# Substitutions in a minibinder against an SsgA family regulator

The starting design is an 81-residue minibinder that lays two helices against the strands and loops of its target, an SsgA family sporulation and cell division regulator from Streptomycetaceae. Every structure and binding effect described here is computed, not measured.

Target sequence: MSRPLEKTIDATLRSVIGEWHELLVRLRYVPHDPLAVRLDFLVAESEPPVATWVFARDLLATGLTRPSGEGDVRVRPHGQDATDVELISGRARCLVRMASVPVRDFVVRTRPAEEHCDEEIATALGRLLTELLPGGVRKNADS

Starting design: MTQRQKAIRLIIRLAQQSTDPDAGLDALHLIVAAKYGLEMEVEWNVPGADEVPHEIFDVGDVEVEIKPLSETRVRIRVRRV

The two are predicted to dock like this:
């Protein structure tokens, strides 16, 4: 069984006035939820996340090279060196930009969906649909 | 715990209690606004909002105000000072 993975990345978020501001994000991959990745938004590394989003690992992986996702999480390359993650909930939107190299380094350490058996896939899909996230705001945003 | 930390924790708690689908991402934008000195205001539907104390936090270049408006509405405002 794989060990948990996490990677903290300096990212930028487009503010309400359209300017880009730095914050930390943390990508996580946990063995008991192998089809998903978690994106934590951090004020500081030692503090609980402000928010956490859980979404398909393959959505992030595909988004490194071409637009991925049509729902609440959309991932796409930006130029040659960056990856954008767009989050949508109700009328609210958040656009997060990360350097592609650290995102890709994280993604290659995870297992793609086709390497999981049917039972693992069924269990992971159940978790993805019902996950509760400690320390952040979530829930109604993923529906 | 600092004024910033207190404000952030209360914003997160209210966003979790809110029935507005916007509240999760609004909370993230509010916290960025407080950190970088940007102005922003939201009003959320929060069951039991009348039990939320009126709070004003001094956070660097901004004031974060959390004000119950009714039994179900709360206003959160970040303003430059």

The binder's second helix makes most of the contacts, with Leu25 nestled among the target's Trp53, Leu87, Ile88, Ser89, Ala92, Arg93 and Cys94. The first helix reaches target Glu47 and Val50. Each mutant is compared with the reference, the best design so far, and its substitutions carry forward only if it becomes the new reference.

## The two helices

What happens on changing the binder's isoleucine 12 to leucine and leucine 25 to tyrosine? Predicted affinity is far lower. Ile12 rests on target Val50 and Leu25 fills the pocket by target Trp53, but the mutant cannot be placed reliably. Tyrosine may be too bulky for that pocket, although the two substitutions are not separated here.

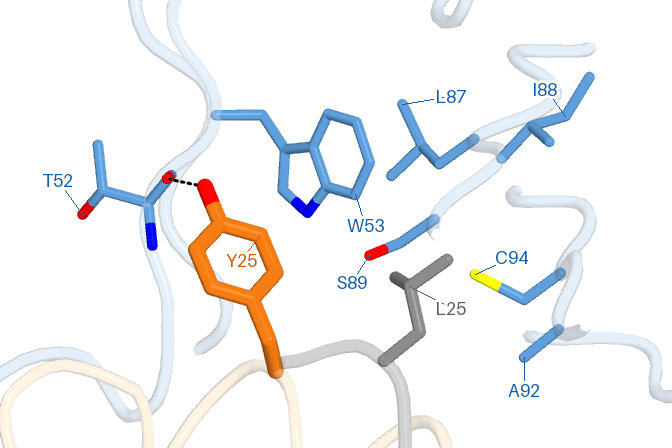
Leucine 25 to tyrosine, with the old side chain gray, the new one orange and target residues, including Trp53 and Leu87, blue. Throughout, dashed lines are the polar contacts of just the one model drawn; only those that persist from model to model count as bonds in the text.

How does isoleucine 12 to asparagine fare? It is inferior by the score. A hydrogen bond to the backbone of target Val50 replaces the packing against that residue, and probably fails to repay the cost of stripping water from the amide.

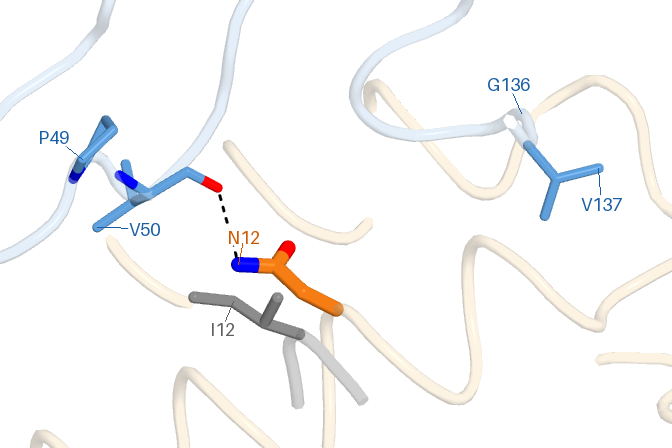
Isoleucine 12 to asparagine, beside target Pro49 and Val50.

What about alanine 15 to tryptophan, glutamine 16 to threonine and aspartate 22 to asparagine together? This mutant has far lower predicted affinity. Of the original residues, only Asp22 steadily engages the target, touching Arg91 and Ala92 and hydrogen bonding to the Arg91 backbone. No dependable binding mode emerges, so the cause stays unresolved.

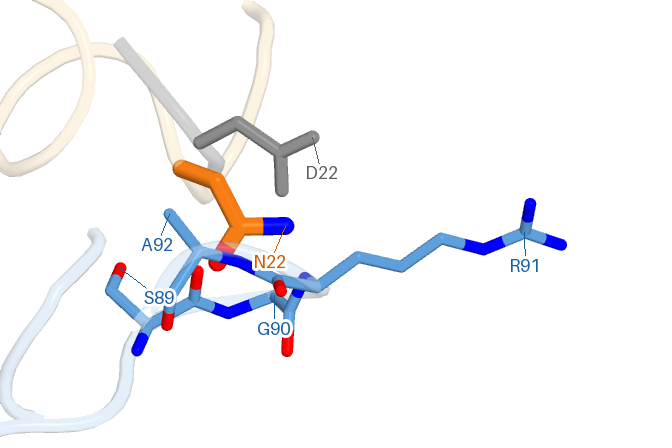
Aspartate 22 to asparagine near target Arg91 and Ala92, with the mutant overlaid on the reference pose.

## Along the second helix and its preceding loop

Does changing tyrosine 36 to phenylalanine matter? Here it lowers predicted affinity. The ring still lies against target His21 and Glu22, but without its hydroxyl it cannot hydrogen bond to the Glu22 backbone, which may account for the cost in this design.

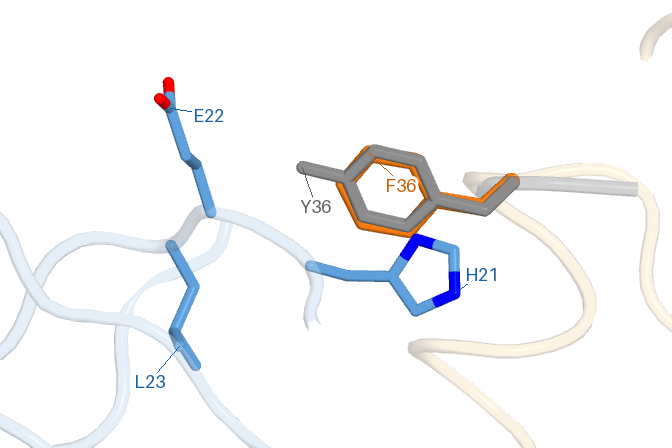
Tyrosine 36 to phenylalanine, beside target His21, Glu22 and Leu23.

And proline 21 to aspartate, in the loop? Predicted affinity is essentially unchanged. Contact with target Gly90 disappears, while the hydrogen bond to target Ser89 survives, presumably because it comes from the binder's backbone.

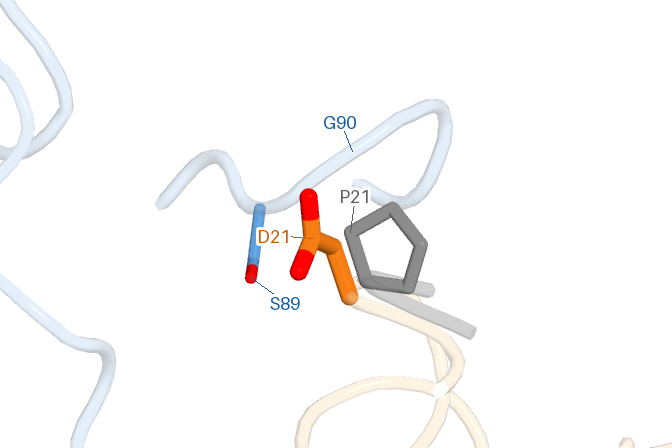
Proline 21 to aspartate, beside target Ser89 and Gly90.

What follows from histidine 29 to tyrosine? The mutant is far inferior by the score. His29 leans on target Val16 and hydrogen bonds to the backbone of target Arg93, whereas the mutant's placement is uncertain. The longer tyrosine probably cannot reproduce that geometry.

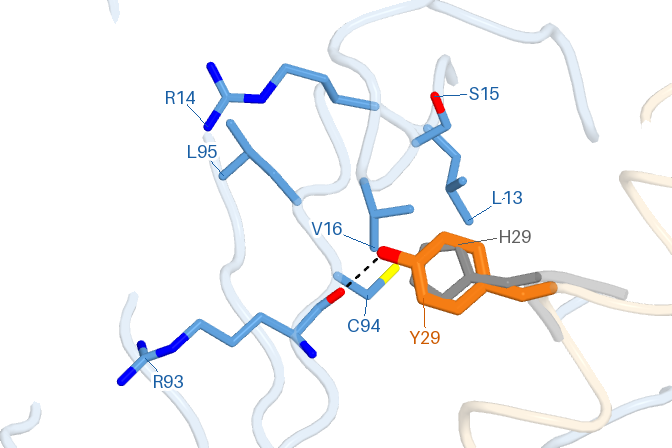
Histidine 29 to tyrosine, near target Val16 and Arg93.

## The hydrophobic center

How do isoleucine 12 to leucine, leucine 25 to isoleucine and isoleucine 31 to valine work together? Predicted affinity is higher, and this mutant becomes the reference. Binder positions 12 and 31 still meet target Val50, and position 25 keeps its pocket neighbors. A subtly better fit is possible, but the contacts neither explain the gain nor assign it to one substitution.

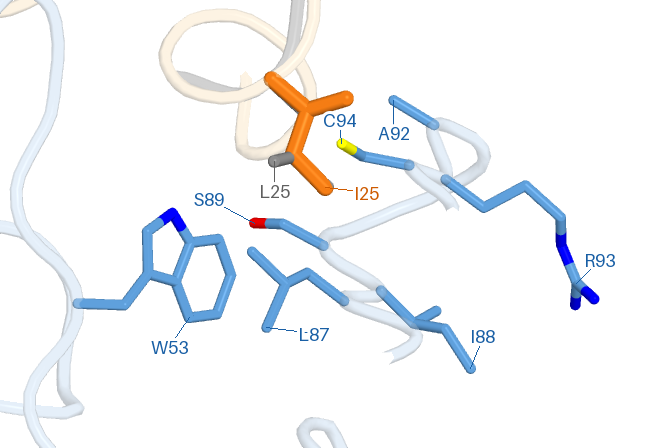
Leucine 25 to isoleucine, among target Trp53, Leu87 and Cys94.

What does reverting isoleucine 25 to leucine do? The two designs are level by the score, so the reference keeps Ile25. Both isomers touch the same target residues, suggesting that the pocket accepts either and that the preceding gain arose at position 12, position 31 or both.

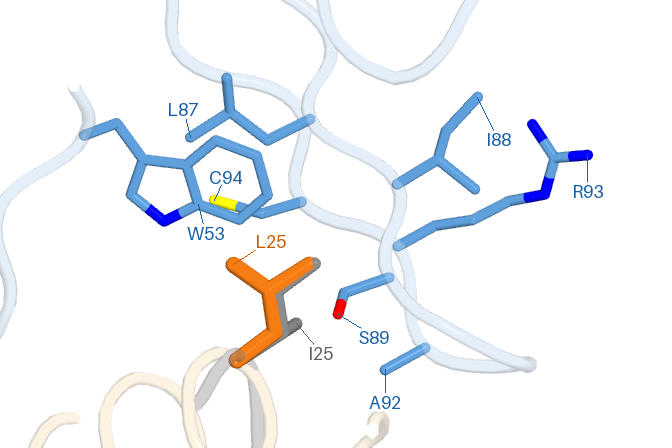
Isoleucine 25 to leucine, among target Trp53, Leu87 and Cys94.

What if isoleucine 25 to leucine comes with leucine 28 to valine? The pair is superior by the score, and both carry forward. Val28 retains contact with target Leu13 and Phe41 and adds Cys94. The binder's Ile8, His29 and Val32 newly reach target Val43, Cys94 and Leu13, respectively, although its Gln5 loses a hydrogen bond to target Glu47. Since the reversion alone is neutral, the shorter valine is the likely cause, perhaps letting the helix settle closer.

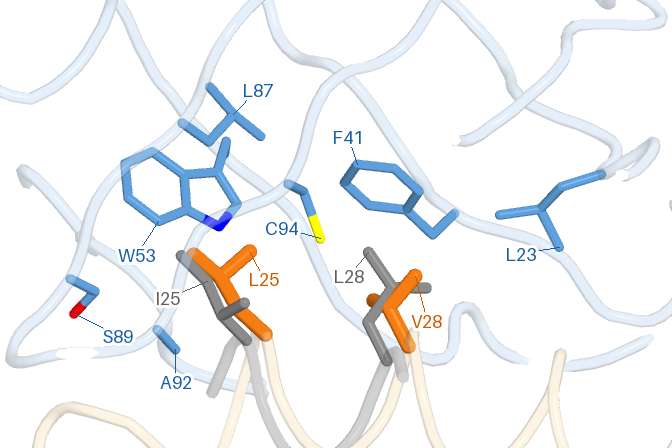
Isoleucine 25 to leucine and leucine 28 to valine, near target Phe41, Trp53 and Cys94.

Where does leucine 12 to threonine lead? It gives higher predicted affinity and a new reference. Thr12 still sits on target Val50, while the binder's Val28 and His29 lose touch with target Cys94, so the contacts offer no clear explanation. Threonine's compact, branched shape may suit this spot, and unlike asparagine it has a methyl group for packing.

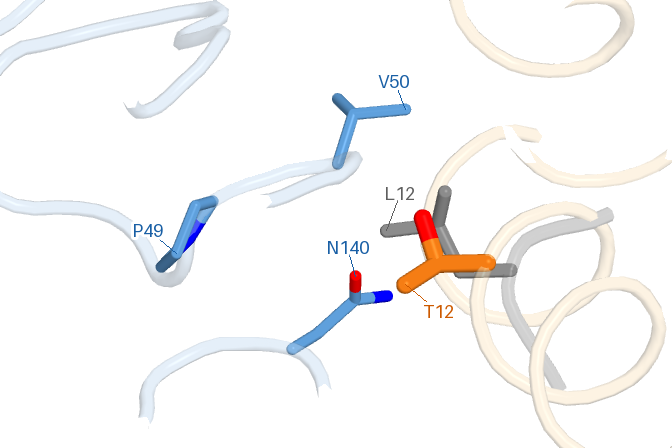
Leucine 12 to threonine, beside target Pro49 and Val50.

## The pocket and its surroundings

What comes of isoleucine 8 to valine, leucine 25 to glycine and leucine 38 to proline? Predicted affinity is lower. Val8 still meets target Val43, and Pro38 keeps target Ile17 but gives up His21. Gly25 makes a backbone hydrogen bond to target Ser89, yet has no side chain to fill the pocket. That vacancy is a plausible cause, though it is not tested alone.

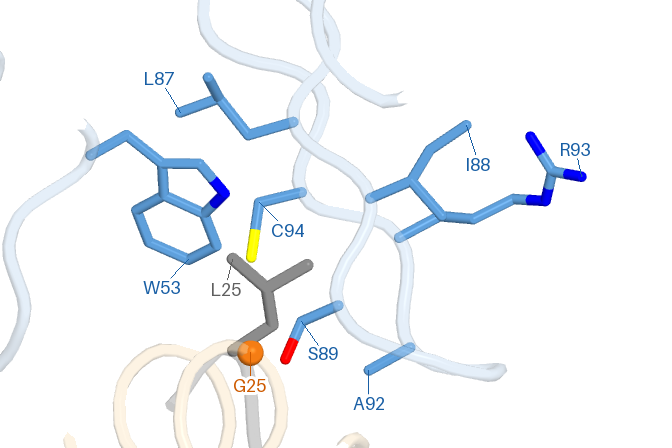
Leucine 25 to glycine, among target Trp53, Leu87 and Ser89.

How does the design respond to methionine 40 to aspartate, in its first strand? Predicted affinity holds about steady. Met40 touches target Val16, whereas Asp40 finds no lasting partner, and contacts with target Ile17 and Leu23 also lapse. This packing appears to contribute little.

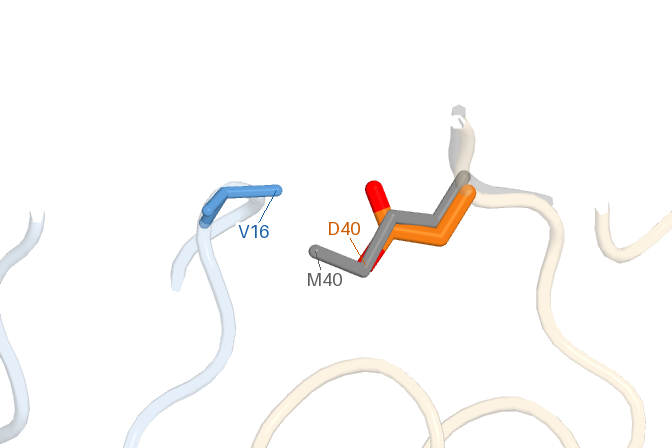
Methionine 40 to aspartate, near target Val16.

What is the effect of returning valine 28 to leucine? The result is inferior by the score. Leucine touches target Leu13 as well as Phe41, but the binder's Thr12, Val32 and Leu38 lose target Val50, Leu23 and Ile17, respectively. The larger side chain seems to gain a local contact by propping other parts of the interface apart.

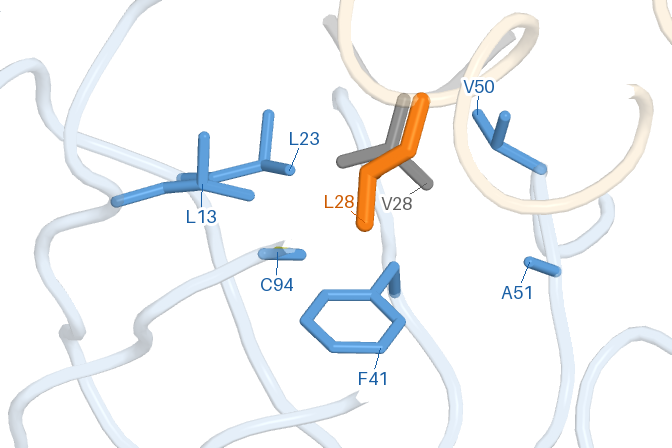
Valine 28 to leucine, near target Leu13 and Phe41.

What about leucine 25 to glutamine with aspartate 26 to glycine? Predicted affinity ends up far lower. The binder adopts a different pose, with Gln25 out of the pocket and hydrogen bonded to target Thr62. Asp26 only grazes target Ala92, and Gly26 makes no consistent contact. An amide probably suits the greasy pocket poorly, and glycine may also loosen the helix.

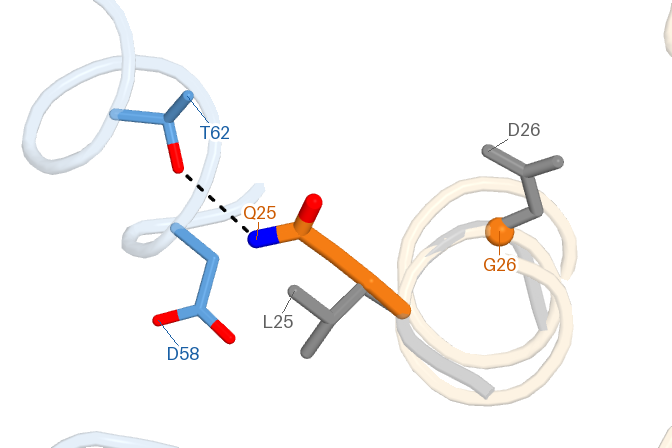
Leucine 25 to glutamine and aspartate 26 to glycine near target Asp58 and Thr62, with the reference binder overlaid on the new pose.

## Around the target strand bearing His21

How does tyrosine 36 to phenylalanine behave in the current reference? This time the mutant is comparable by the score. Again the ring stays against target His21 and Glu22 and the hydrogen bond to the Glu22 backbone is lost. That bond's value apparently depends on the rest of the interface.

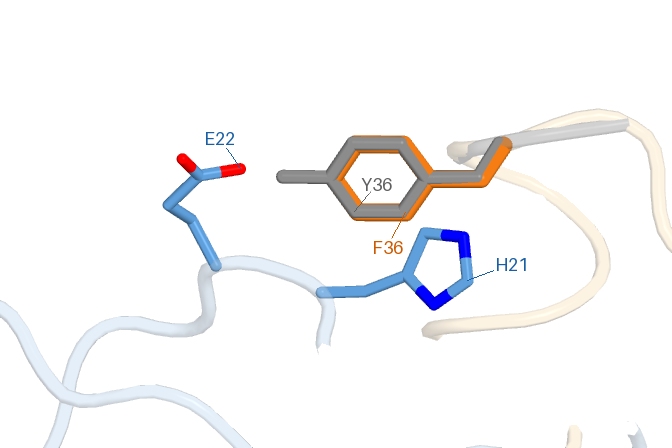
Tyrosine 36 to phenylalanine, beside target His21 and Glu22.

What results from threonine 12 to phenylalanine, glycine 24 to glutamine and valine 32 to tyrosine? The combination is far inferior by the score. Phe12 adds target Ala51 to its Val50 contact, and Gln24, like the glycine, only brushes the target. Tyr32 trades target His21 for Phe41 and a hydrogen bond to the Leu42 backbone. Meanwhile, the binder's Ile8, Leu25 and Leu38 lose target Val43, Cys94 and Ile17, respectively. Added bulk may disturb the fit, but no single substitution can be blamed.

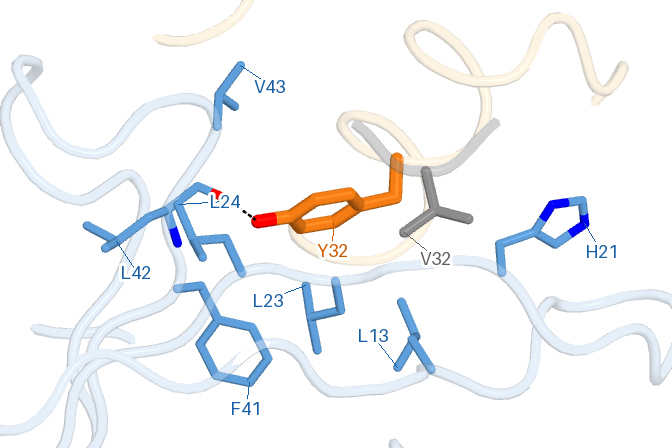
Valine 32 to tyrosine, near target His21, Phe41 and Leu42.

And what does tyrosine 36 to aspartate do? Predicted affinity scarcely moves, so Tyr36 stays. Asp36 leaves target Glu22 but still touches His21 and now hydrogen bonds to it. The binder's Lys35 takes over the bond to the Glu22 backbone, and its Val28 and His29 regain target Cys94, which may offset losing the ring.

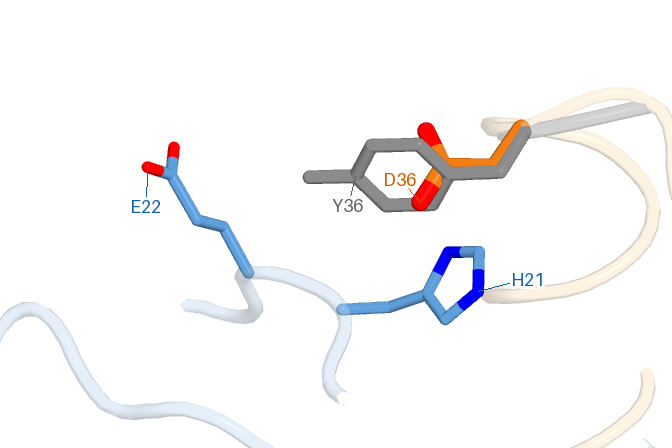
Tyrosine 36 to aspartate, beside target His21 and Glu22.

## The whole interface

The best design carries isoleucine 12 to threonine, leucine 28 to valine and isoleucine 31 to valine relative to the start. Its predicted affinity is far higher, and its interface is modelled with confidence.

Final design: MTQRQKAIRLITRLAQQSTDPDAGLDAVHLVVAAKYGLEMEVEWNVPGADEVPHEIFDVGDVEVEIKPLSETRVRIRVRRV

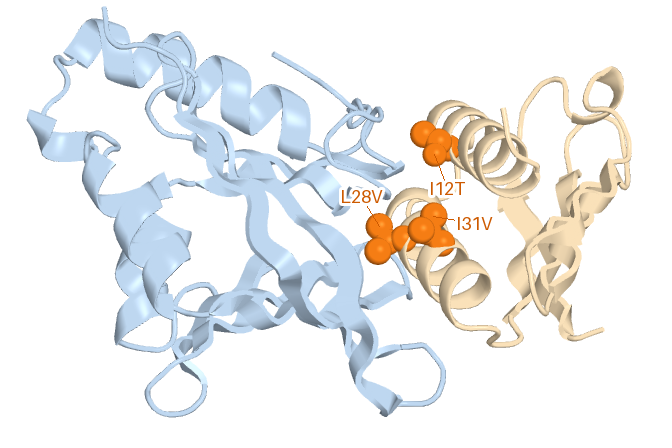
The final complex, with the target pale blue, the binder pale orange and the substituted side chains Thr12, Val28 and Val31 as orange spheres.

The predictions favor a binder whose second helix carries the interface. Position 25 calls for leucine or isoleucine in the pocket by target Trp53 and Leu87; mutants with tyrosine, glutamine or glycine there all fall behind, though each has other substitutions too. Histidine is preferred to tyrosine at 29, against the backbone of target Arg93.

Around that center, compact side chains are favored: valine at 28 against target Phe41, and threonine at 12 against target Val50. Valines at 31 and 32 fit the pattern, though neither is tested alone. Positions 21 and 40 tolerate aspartate, and position 36 is permissive in the final design. The predictions argue against emptying the pocket, trading packing at 12 for a hydrogen bond, and adding bulk where the helices meet the target.